Student: The target is phosphoribosylglycinamide formyltransferase from Bacillales.

Target sequence: MDKHKQVETPAGLALLERLRTICTQFPEVQEKVDSFGHITFRVGDKPFVMLGERGLEASFSLKTTPHSQELLLHKGGYTKTPYIGQHGWVSVSGFTTPDWEEIEGLIQEGYLRTAPKRLAKLYREQQGQRR

Starting binder: MKKFVKALYEALTSVEEFKAKGYSYEDIESYAKDYFSYVGNDYSYYRGAILFFLYYAGLLSPEIYEKILKKFEENIEEYGVDEDDE

This is the structural model for those sequences.
């Protein structure tokens, strides 16, 4: 096998389902497997969430800002993502009990920072209409 | 990105261990596209890209990394680097 294995453990599949539920709320999000084997969620062909599995440990990563990353690493429950973490990525292990309320907010902020301005505006307008 | 990926491909394949892995130009282009998508298409992260490729190729070592990095930096100085894809 010359590619990184995809997610296949029960814990990893549960993370995937939770991430799908969150990410499909945003306009024009695409789920793609990258050339390294990560399951990624993208807007405008730019990733803001990725999920991977090494051995039996599934983990997912969220695109944040360097400032937010510093705060999250200090708070605990997040680690710096290898090789890309200098660009604000943080990781959450599937072996922990994630704070999904906090994580959903971080994913939303990552989407809004990553999306083209048209889509960010569309999402904000949809949020206003739901009220 | 064209000249950047060409410079990267030539640097990676200038090392016999990496060349023996048999990655095509299209493979390296795909890996570069995915790696740089994680870092905002900021091509100044090319050291991370080289490390990432070597890690996934099973060739991560200081000696191989330094040879490739030196060749890549020579290549981008010689060829120039596109900052925008078309």
């Amino acid at each position: 096998m010359d590619k990184h294995k995809q997610v296949e453990t029960p814990a990893g599949l549960a993370l995937l389902e939770r991430l799908r539920t969150i990410c499909t709320q945003f306009p024009e999000v695409q789920e793609k497997v990258d050339s390294f084997g990560h399951i990624t969620f993208r807007v405008g062909d730019k990733p803001f969430v990725m999920l991977g599995e090494r051995g039996l440990e599934a983990s997912f990563s969220l695109k944040t800002t360097p400032h937010s990353q510093e705060l999250l690493l200090h708070k605990g429950g997040y680690t710096k993502t290898p090789y890309i973490g200098q660009h604000g990525w943080v990781s959450v292990s599937g072996f922990t009990t994630p704070d999904w309320e906090e994580i959903e907010g971080l994913i939303q902020e990552g989407y809004l920072r990553t999306a083209p301005k048209r889509l960010a505006k569309l999402y904000r307008e949809q949020q206003g209409q739901r009220r | 990105m064209k000249k950047f990926v060409k410079a990267l491909y030539e640097a990676l394949t200038s090392v016999e261990e990496f060349k023996a892995k048999g990655y095509s130009y299209e493979d390296i282009e795909s890996y570069a596209k995915d790696y740089f998508s994680y870092v905002g298409n900021d091509y100044s992260y090319y050291r991370g890209a080289i490390l990432f490729f070597l890690y996934y190729a099973g060739l991560l070592s200081p000696e191989i990394y330094e040879k490739i990095l030196k060749k890549f930096e020579e290549n981008i100085e010689e060829y120039g680097v596109d900052e925008d894809d078309e």

Tutor: Every structure here is computed, and every effect comes from comparing predicted interfaces rather than from measurement.

Student: What does S37Y do to the binder?

Tutor: Ser37, in the binder's helix 3, rests against the target's Pro47. The mutation is predicted to impair binding, so the starting design stays. Tyrosine still meets Pro47 and also reaches the target's Lys46, but its ring may be too bulky for this spot.

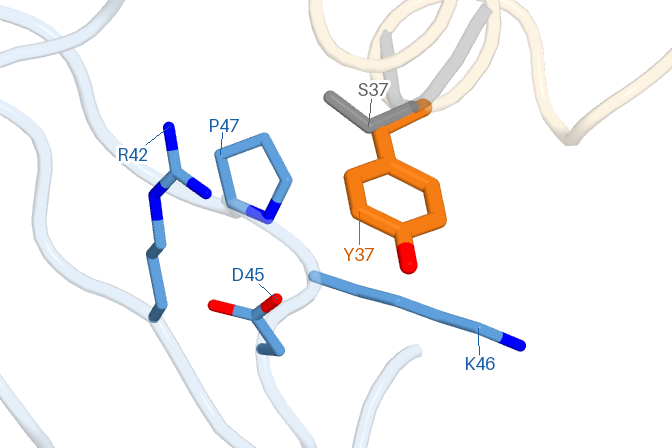
S37Y is shown with the old side chain in gray, the new one in orange, and target Arg42, Asp45, Lys46 and Pro47 in blue. In every panel, a dashed line is a polar contact in that particular model; the text goes by what most predictions agree on, which may be fewer bonds.

Student: How about Y56F, in helix 4?

Tutor: The binder's Tyr56 touches the target's Phe36 and His38, hydrogen-bonding to the latter. Removing its hydroxyl is predicted to leave binding about the same, and tyrosine stays. Phenylalanine keeps only the Phe36 contact, while the binder's Tyr35 gains one with the target's Tyr83. The bond to His38 seems dispensable.

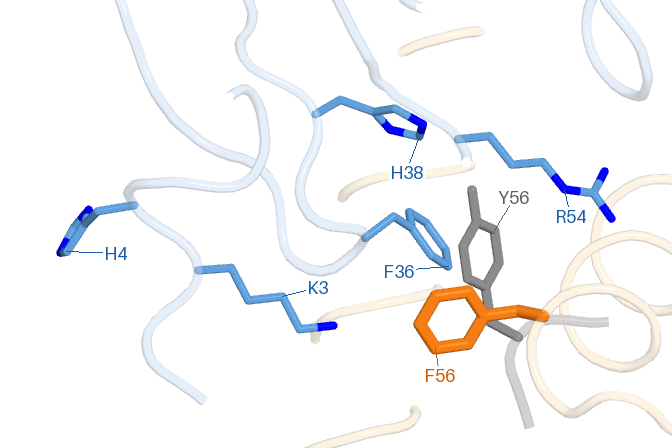
Y56F is shown with target Lys3, His4, Phe36, His38 and Arg54.

Student: And F52M, in the same helix?

Tutor: The binder's Phe52 lies against the target's Phe36 and Tyr83. Methionine is predicted to improve binding, making this the best design so far. It keeps both partners, and the binder's Tyr35 picks up Tyr83 as well. A flexible hydrophobic chain may fit these rings better than a rigid ring does.

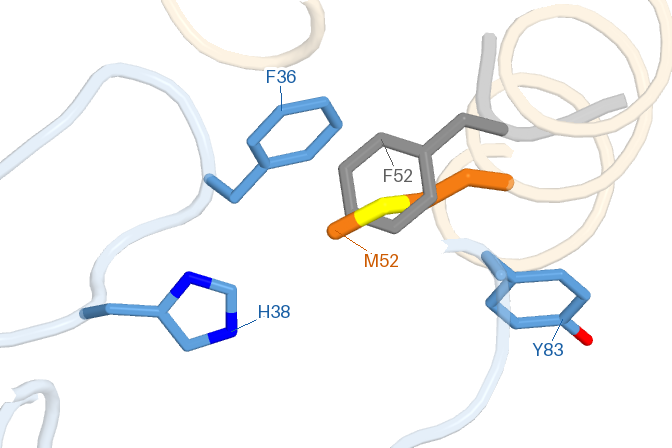
F52M appears beside target Phe36, His38 and Tyr83.

Student: With Met52 in the binder, what does Y56R do?

Tutor: It replaces the ring touching the target's Phe36 and His38 with a long, positive side chain. That is predicted to diminish binding, so it is dropped. Arginine contacts Phe36 and hydrogen-bonds to the backbone of the target's Lys3, but loses His38. A charge may be poorly suited to this aromatic patch.

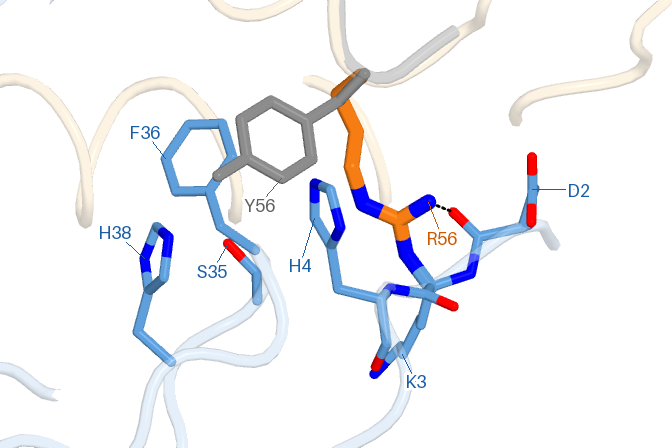
Y56R is drawn with target Asp2, Lys3, His4, Ser35, Phe36 and His38.

Student: What happens with L51F?

Tutor: Leu51, in the binder's helix 4, leans on the target's Tyr83. Phenylalanine is predicted to impair binding severely, and leucine stays. The new ring touches Tyr83, but the binder's Tyr35 and Tyr55 no longer do. The binder's Ser30 also loses its backbone hydrogen bond to target Ser35, although binder Tyr45 gains a bond to target Gln86. The larger ring probably crowds its neighbors.

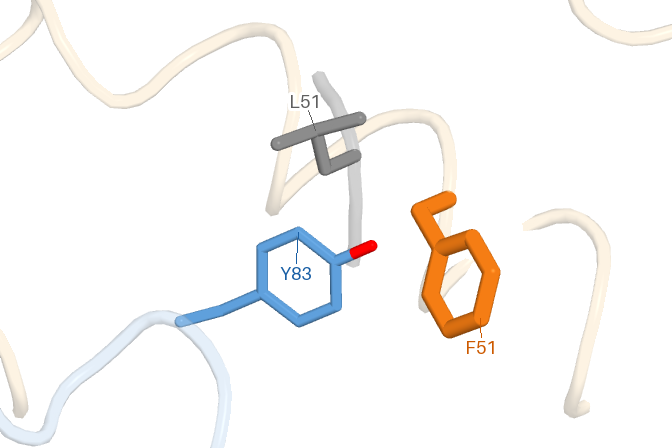
L51F is shown next to target Tyr83.

Student: What about D34F, in helix 3?

Tutor: The binder's Asp34 forms a salt bridge with the target's Arg42 and hydrogen-bonds to the side chain and backbone of its Ser35. It also touches the target's Phe36 and like-charged Asp34. The mutation is predicted to diminish binding sharply and is discarded. No reliable bound arrangement emerges, so the new contacts are unknown. Losing the polar network plausibly outweighs any relief from charge repulsion.

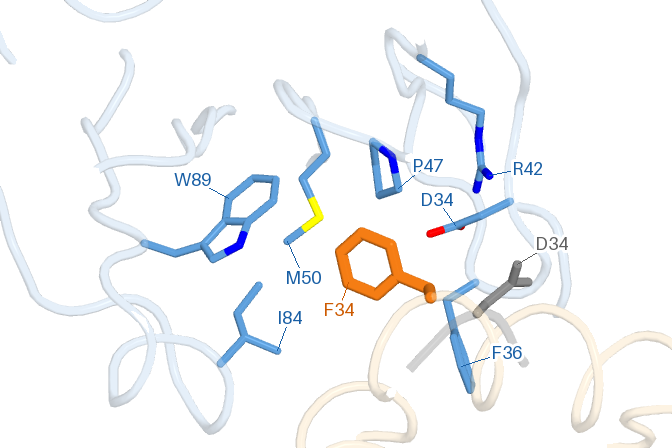
D34F appears among target Asp34, Phe36, Arg42, Pro47, Met50, Ile84 and Trp89.

Student: How does G40I fare?

Tutor: Gly40 sits in a binder loop and just grazes the target's His87. Isoleucine is predicted to impair binding greatly, so glycine remains. The binder cannot be placed with confidence, leaving no contacts to interpret. Perhaps the loop needs a backbone shape that glycine adopts easily, or lacks room for a branched side chain.

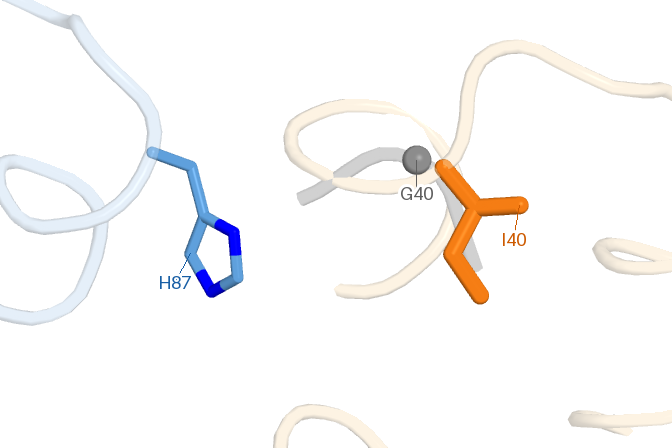
G40I is drawn beside target His87.

Student: What does Y56I do?

Tutor: Again the binder's Tyr56 starts against the target's Phe36 and His38. This design is predicted to diminish binding relative to the best design so far, and is set aside. Isoleucine retains only Phe36. Since phenylalanine loses His38 with no apparent cost, the branched shape is the likelier problem.

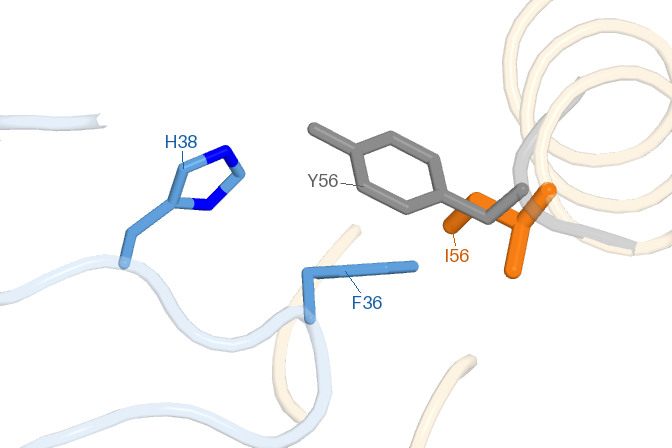
Y56I is shown with target Phe36 and His38.

Student: And Y31M?

Tutor: Tyr31, in the binder's helix 3, lies along the target's Ser35 and Phe36. The swap is predicted to boost binding, so it joins F52M in the best design so far. Methionine touches the same residues, so the contacts alone don't explain the gain. It may mold more closely to this target loop.

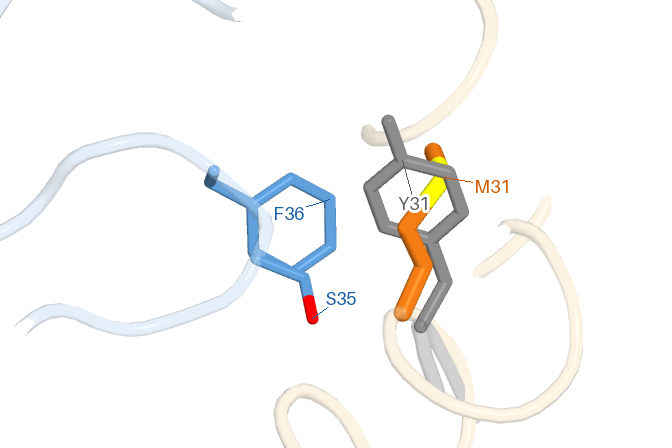
Y31M appears alongside target Ser35 and Phe36.

Student: What comes of S24Y?

Tutor: Ser24, in a binder loop, has no lasting contact with the target. Binding is predicted to stay much the same, and serine is retained. Tyrosine finds no steady partner either, which probably explains the indifference.

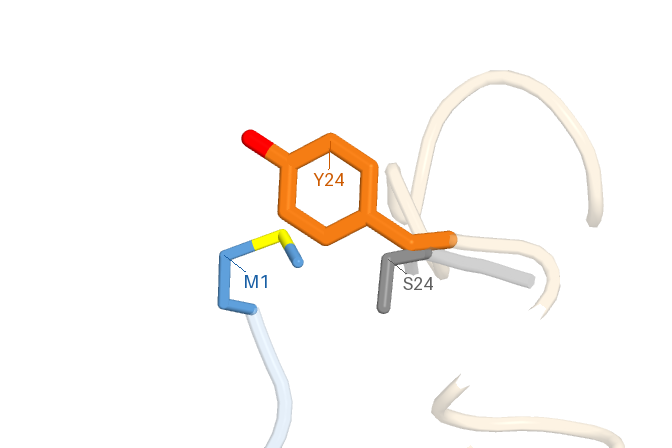
S24Y is drawn with target Met1.

Student: How does Y56L compare with the best design so far?

Tutor: There, the binder's Tyr56 still touches the target's Phe36 and hydrogen-bonds to its His38. Leucine is predicted to impair binding severely and is not kept. It contacts only Phe36. A branched aliphatic chain may fit badly where a flat ring lies comfortably, though the contacts don't explain the size of the loss.

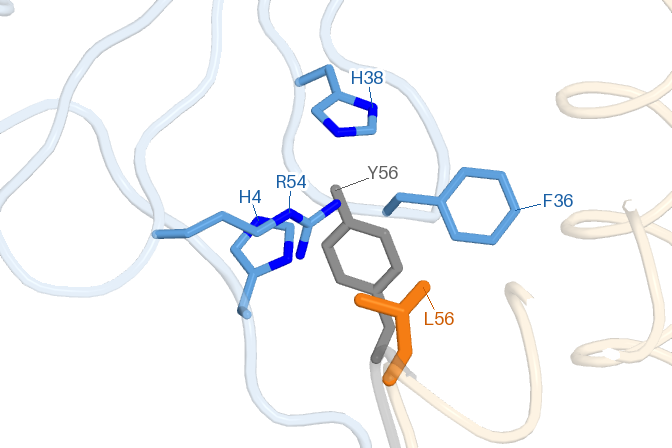
Y56L appears with target His4, Phe36, His38 and Arg54.

Student: What about its neighbor, with Y55D?

Tutor: Tyr55, in the binder's helix 4, rests against the target's Arg54 and Tyr83. Aspartate is predicted to improve binding and is carried forward with both methionines. It forms a salt bridge with Arg54 and hydrogen-bonds to Tyr83 while still lying against it. This charge pairing and polar bonding likely outweigh the loss of the ring, and of a contact between the binder's Asp34 and the target's Phe36.

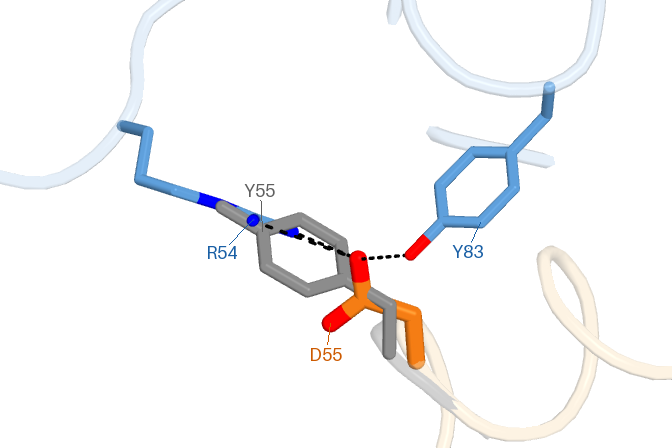
Y55D is shown beside target Arg54 and Tyr83.

Student: On that background, what does Y56A do?

Tutor: The binder's Tyr56 now touches only the target's Phe36. Trimming it to alanine is predicted to leave binding essentially unchanged, so tyrosine stays. Alanine keeps the Phe36 contact. The earlier losses here may therefore reflect awkward shape or charge more than a missing ring, although the changed background limits the comparison.

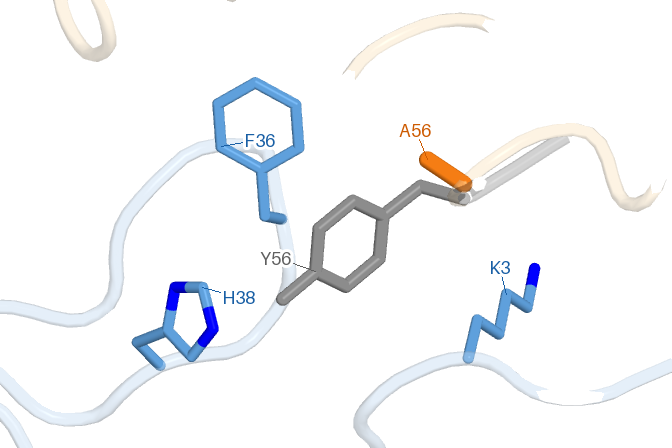
Y56A is drawn with target Lys3, Phe36 and His38.

Student: And Y45W?

Tutor: Tyr45, in a binder loop, lies against the target's Gln86 and His87. Tryptophan is predicted neither to boost nor to diminish binding appreciably, and is not adopted. It keeps both partners and hydrogen-bonds to His87. Elsewhere, the binder's Asp27 and Tyr56 reach the target's Lys3 and Asp2 respectively, while binder Tyr35 loses target Phe36. These shifts may cancel out.

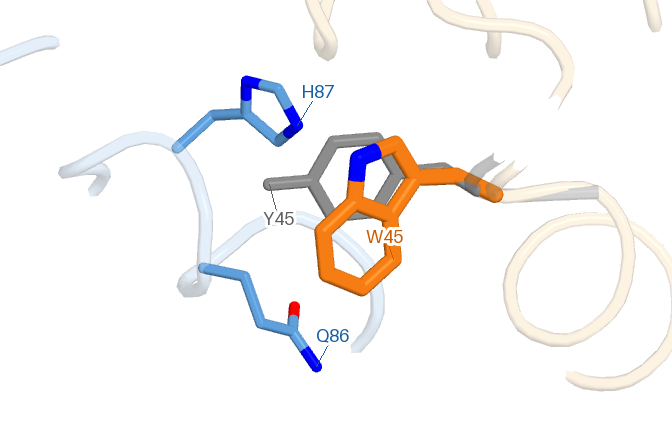
Y45W appears next to target Gln86 and His87.

Student: What happens with G22V?

Tutor: Gly22, in a binder loop, only brushes the target's Met1. The mutation is predicted to make little difference to binding, so glycine stays. Valine's contact is just as faint, suggesting a peripheral position. Meanwhile, binder Tyr38 gains target Thr40, and binder Tyr35 loses target Phe36.

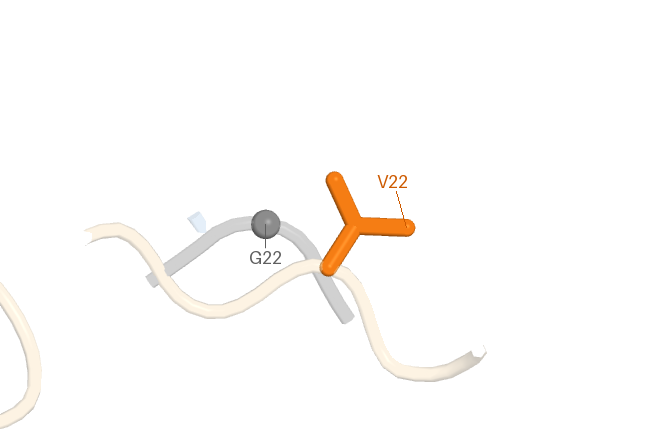
G22V is shown with no target residue close enough to draw.

Student: How about S30K?

Tutor: Ser30, in the binder's helix 3, hydrogen-bonds to the target's Ser35 through both backbone and side chain. With lysine, binding is predicted to hold about level, and serine is kept. Lysine merely skims Ser35, but the binder's Tyr56 hydrogen-bonds to that residue's backbone, and binder Tyr38 reaches target Thr40, perhaps compensating.

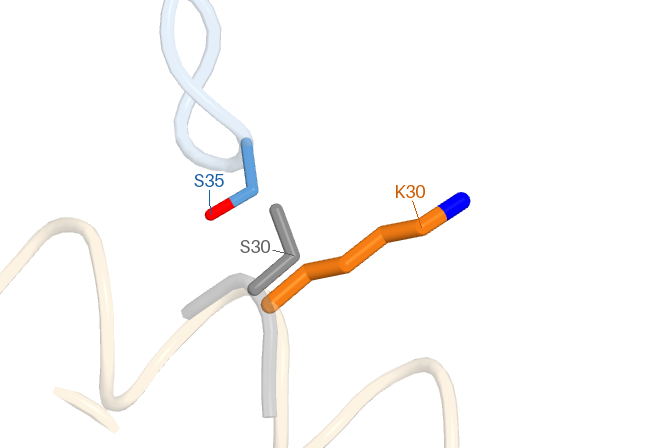
S30K is drawn beside target Ser35.

Student: Which design comes out best overall?

Tutor: Y31M+F52M+Y55D, which is predicted to improve binding greatly over the start and has a confidently modelled interface.

Final binder: MKKFVKALYEALTSVEEFKAKGYSYEDIESMAKDYFSYVGNDYSYYRGAILMFLDYAGLLSPEIYEKILKKFEENIEEYGVDEDDE

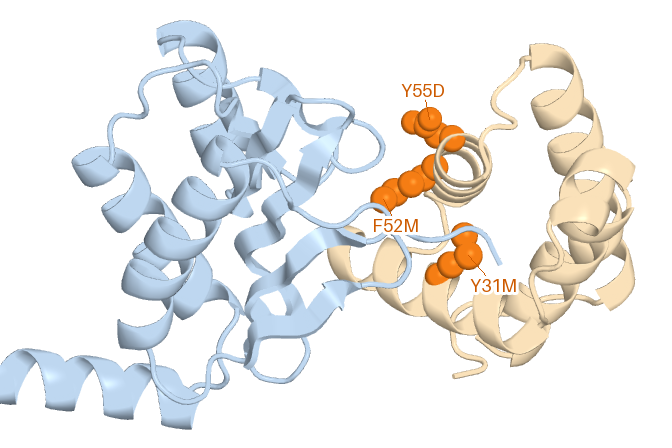
The whole final complex shows the target in pale blue and the binder in pale orange, with side chains that differ from the start as orange spheres.

Student: So what does this target want from a binder?

Tutor: The predictions favor an interface carried by binder helices 3 and 4. Flexible, hydrophobic methionines suit binder positions 31 and 52, both against the target's Phe36. Aspartates suit positions 34 and 55, pairing with the target's Arg42 and Arg54 and hydrogen-bonding to its Ser35 and Tyr83.

The binder's Tyr35, Tyr38 and Val39 together cover the target's surface around Ile84, including Met50, His87 and Trp89, though no mutation tests them. The predictions also favor keeping a small serine at binder position 37, glycine at 40 and leucine at 51, while either tyrosine or tryptophan serves at 45.

They disfavor the bulkier replacements tried at binder positions 34, 37, 40 and 51. At 56, they tolerate a flat ring or, on the background tested, alanine, but argue against arginine, isoleucine and especially leucine.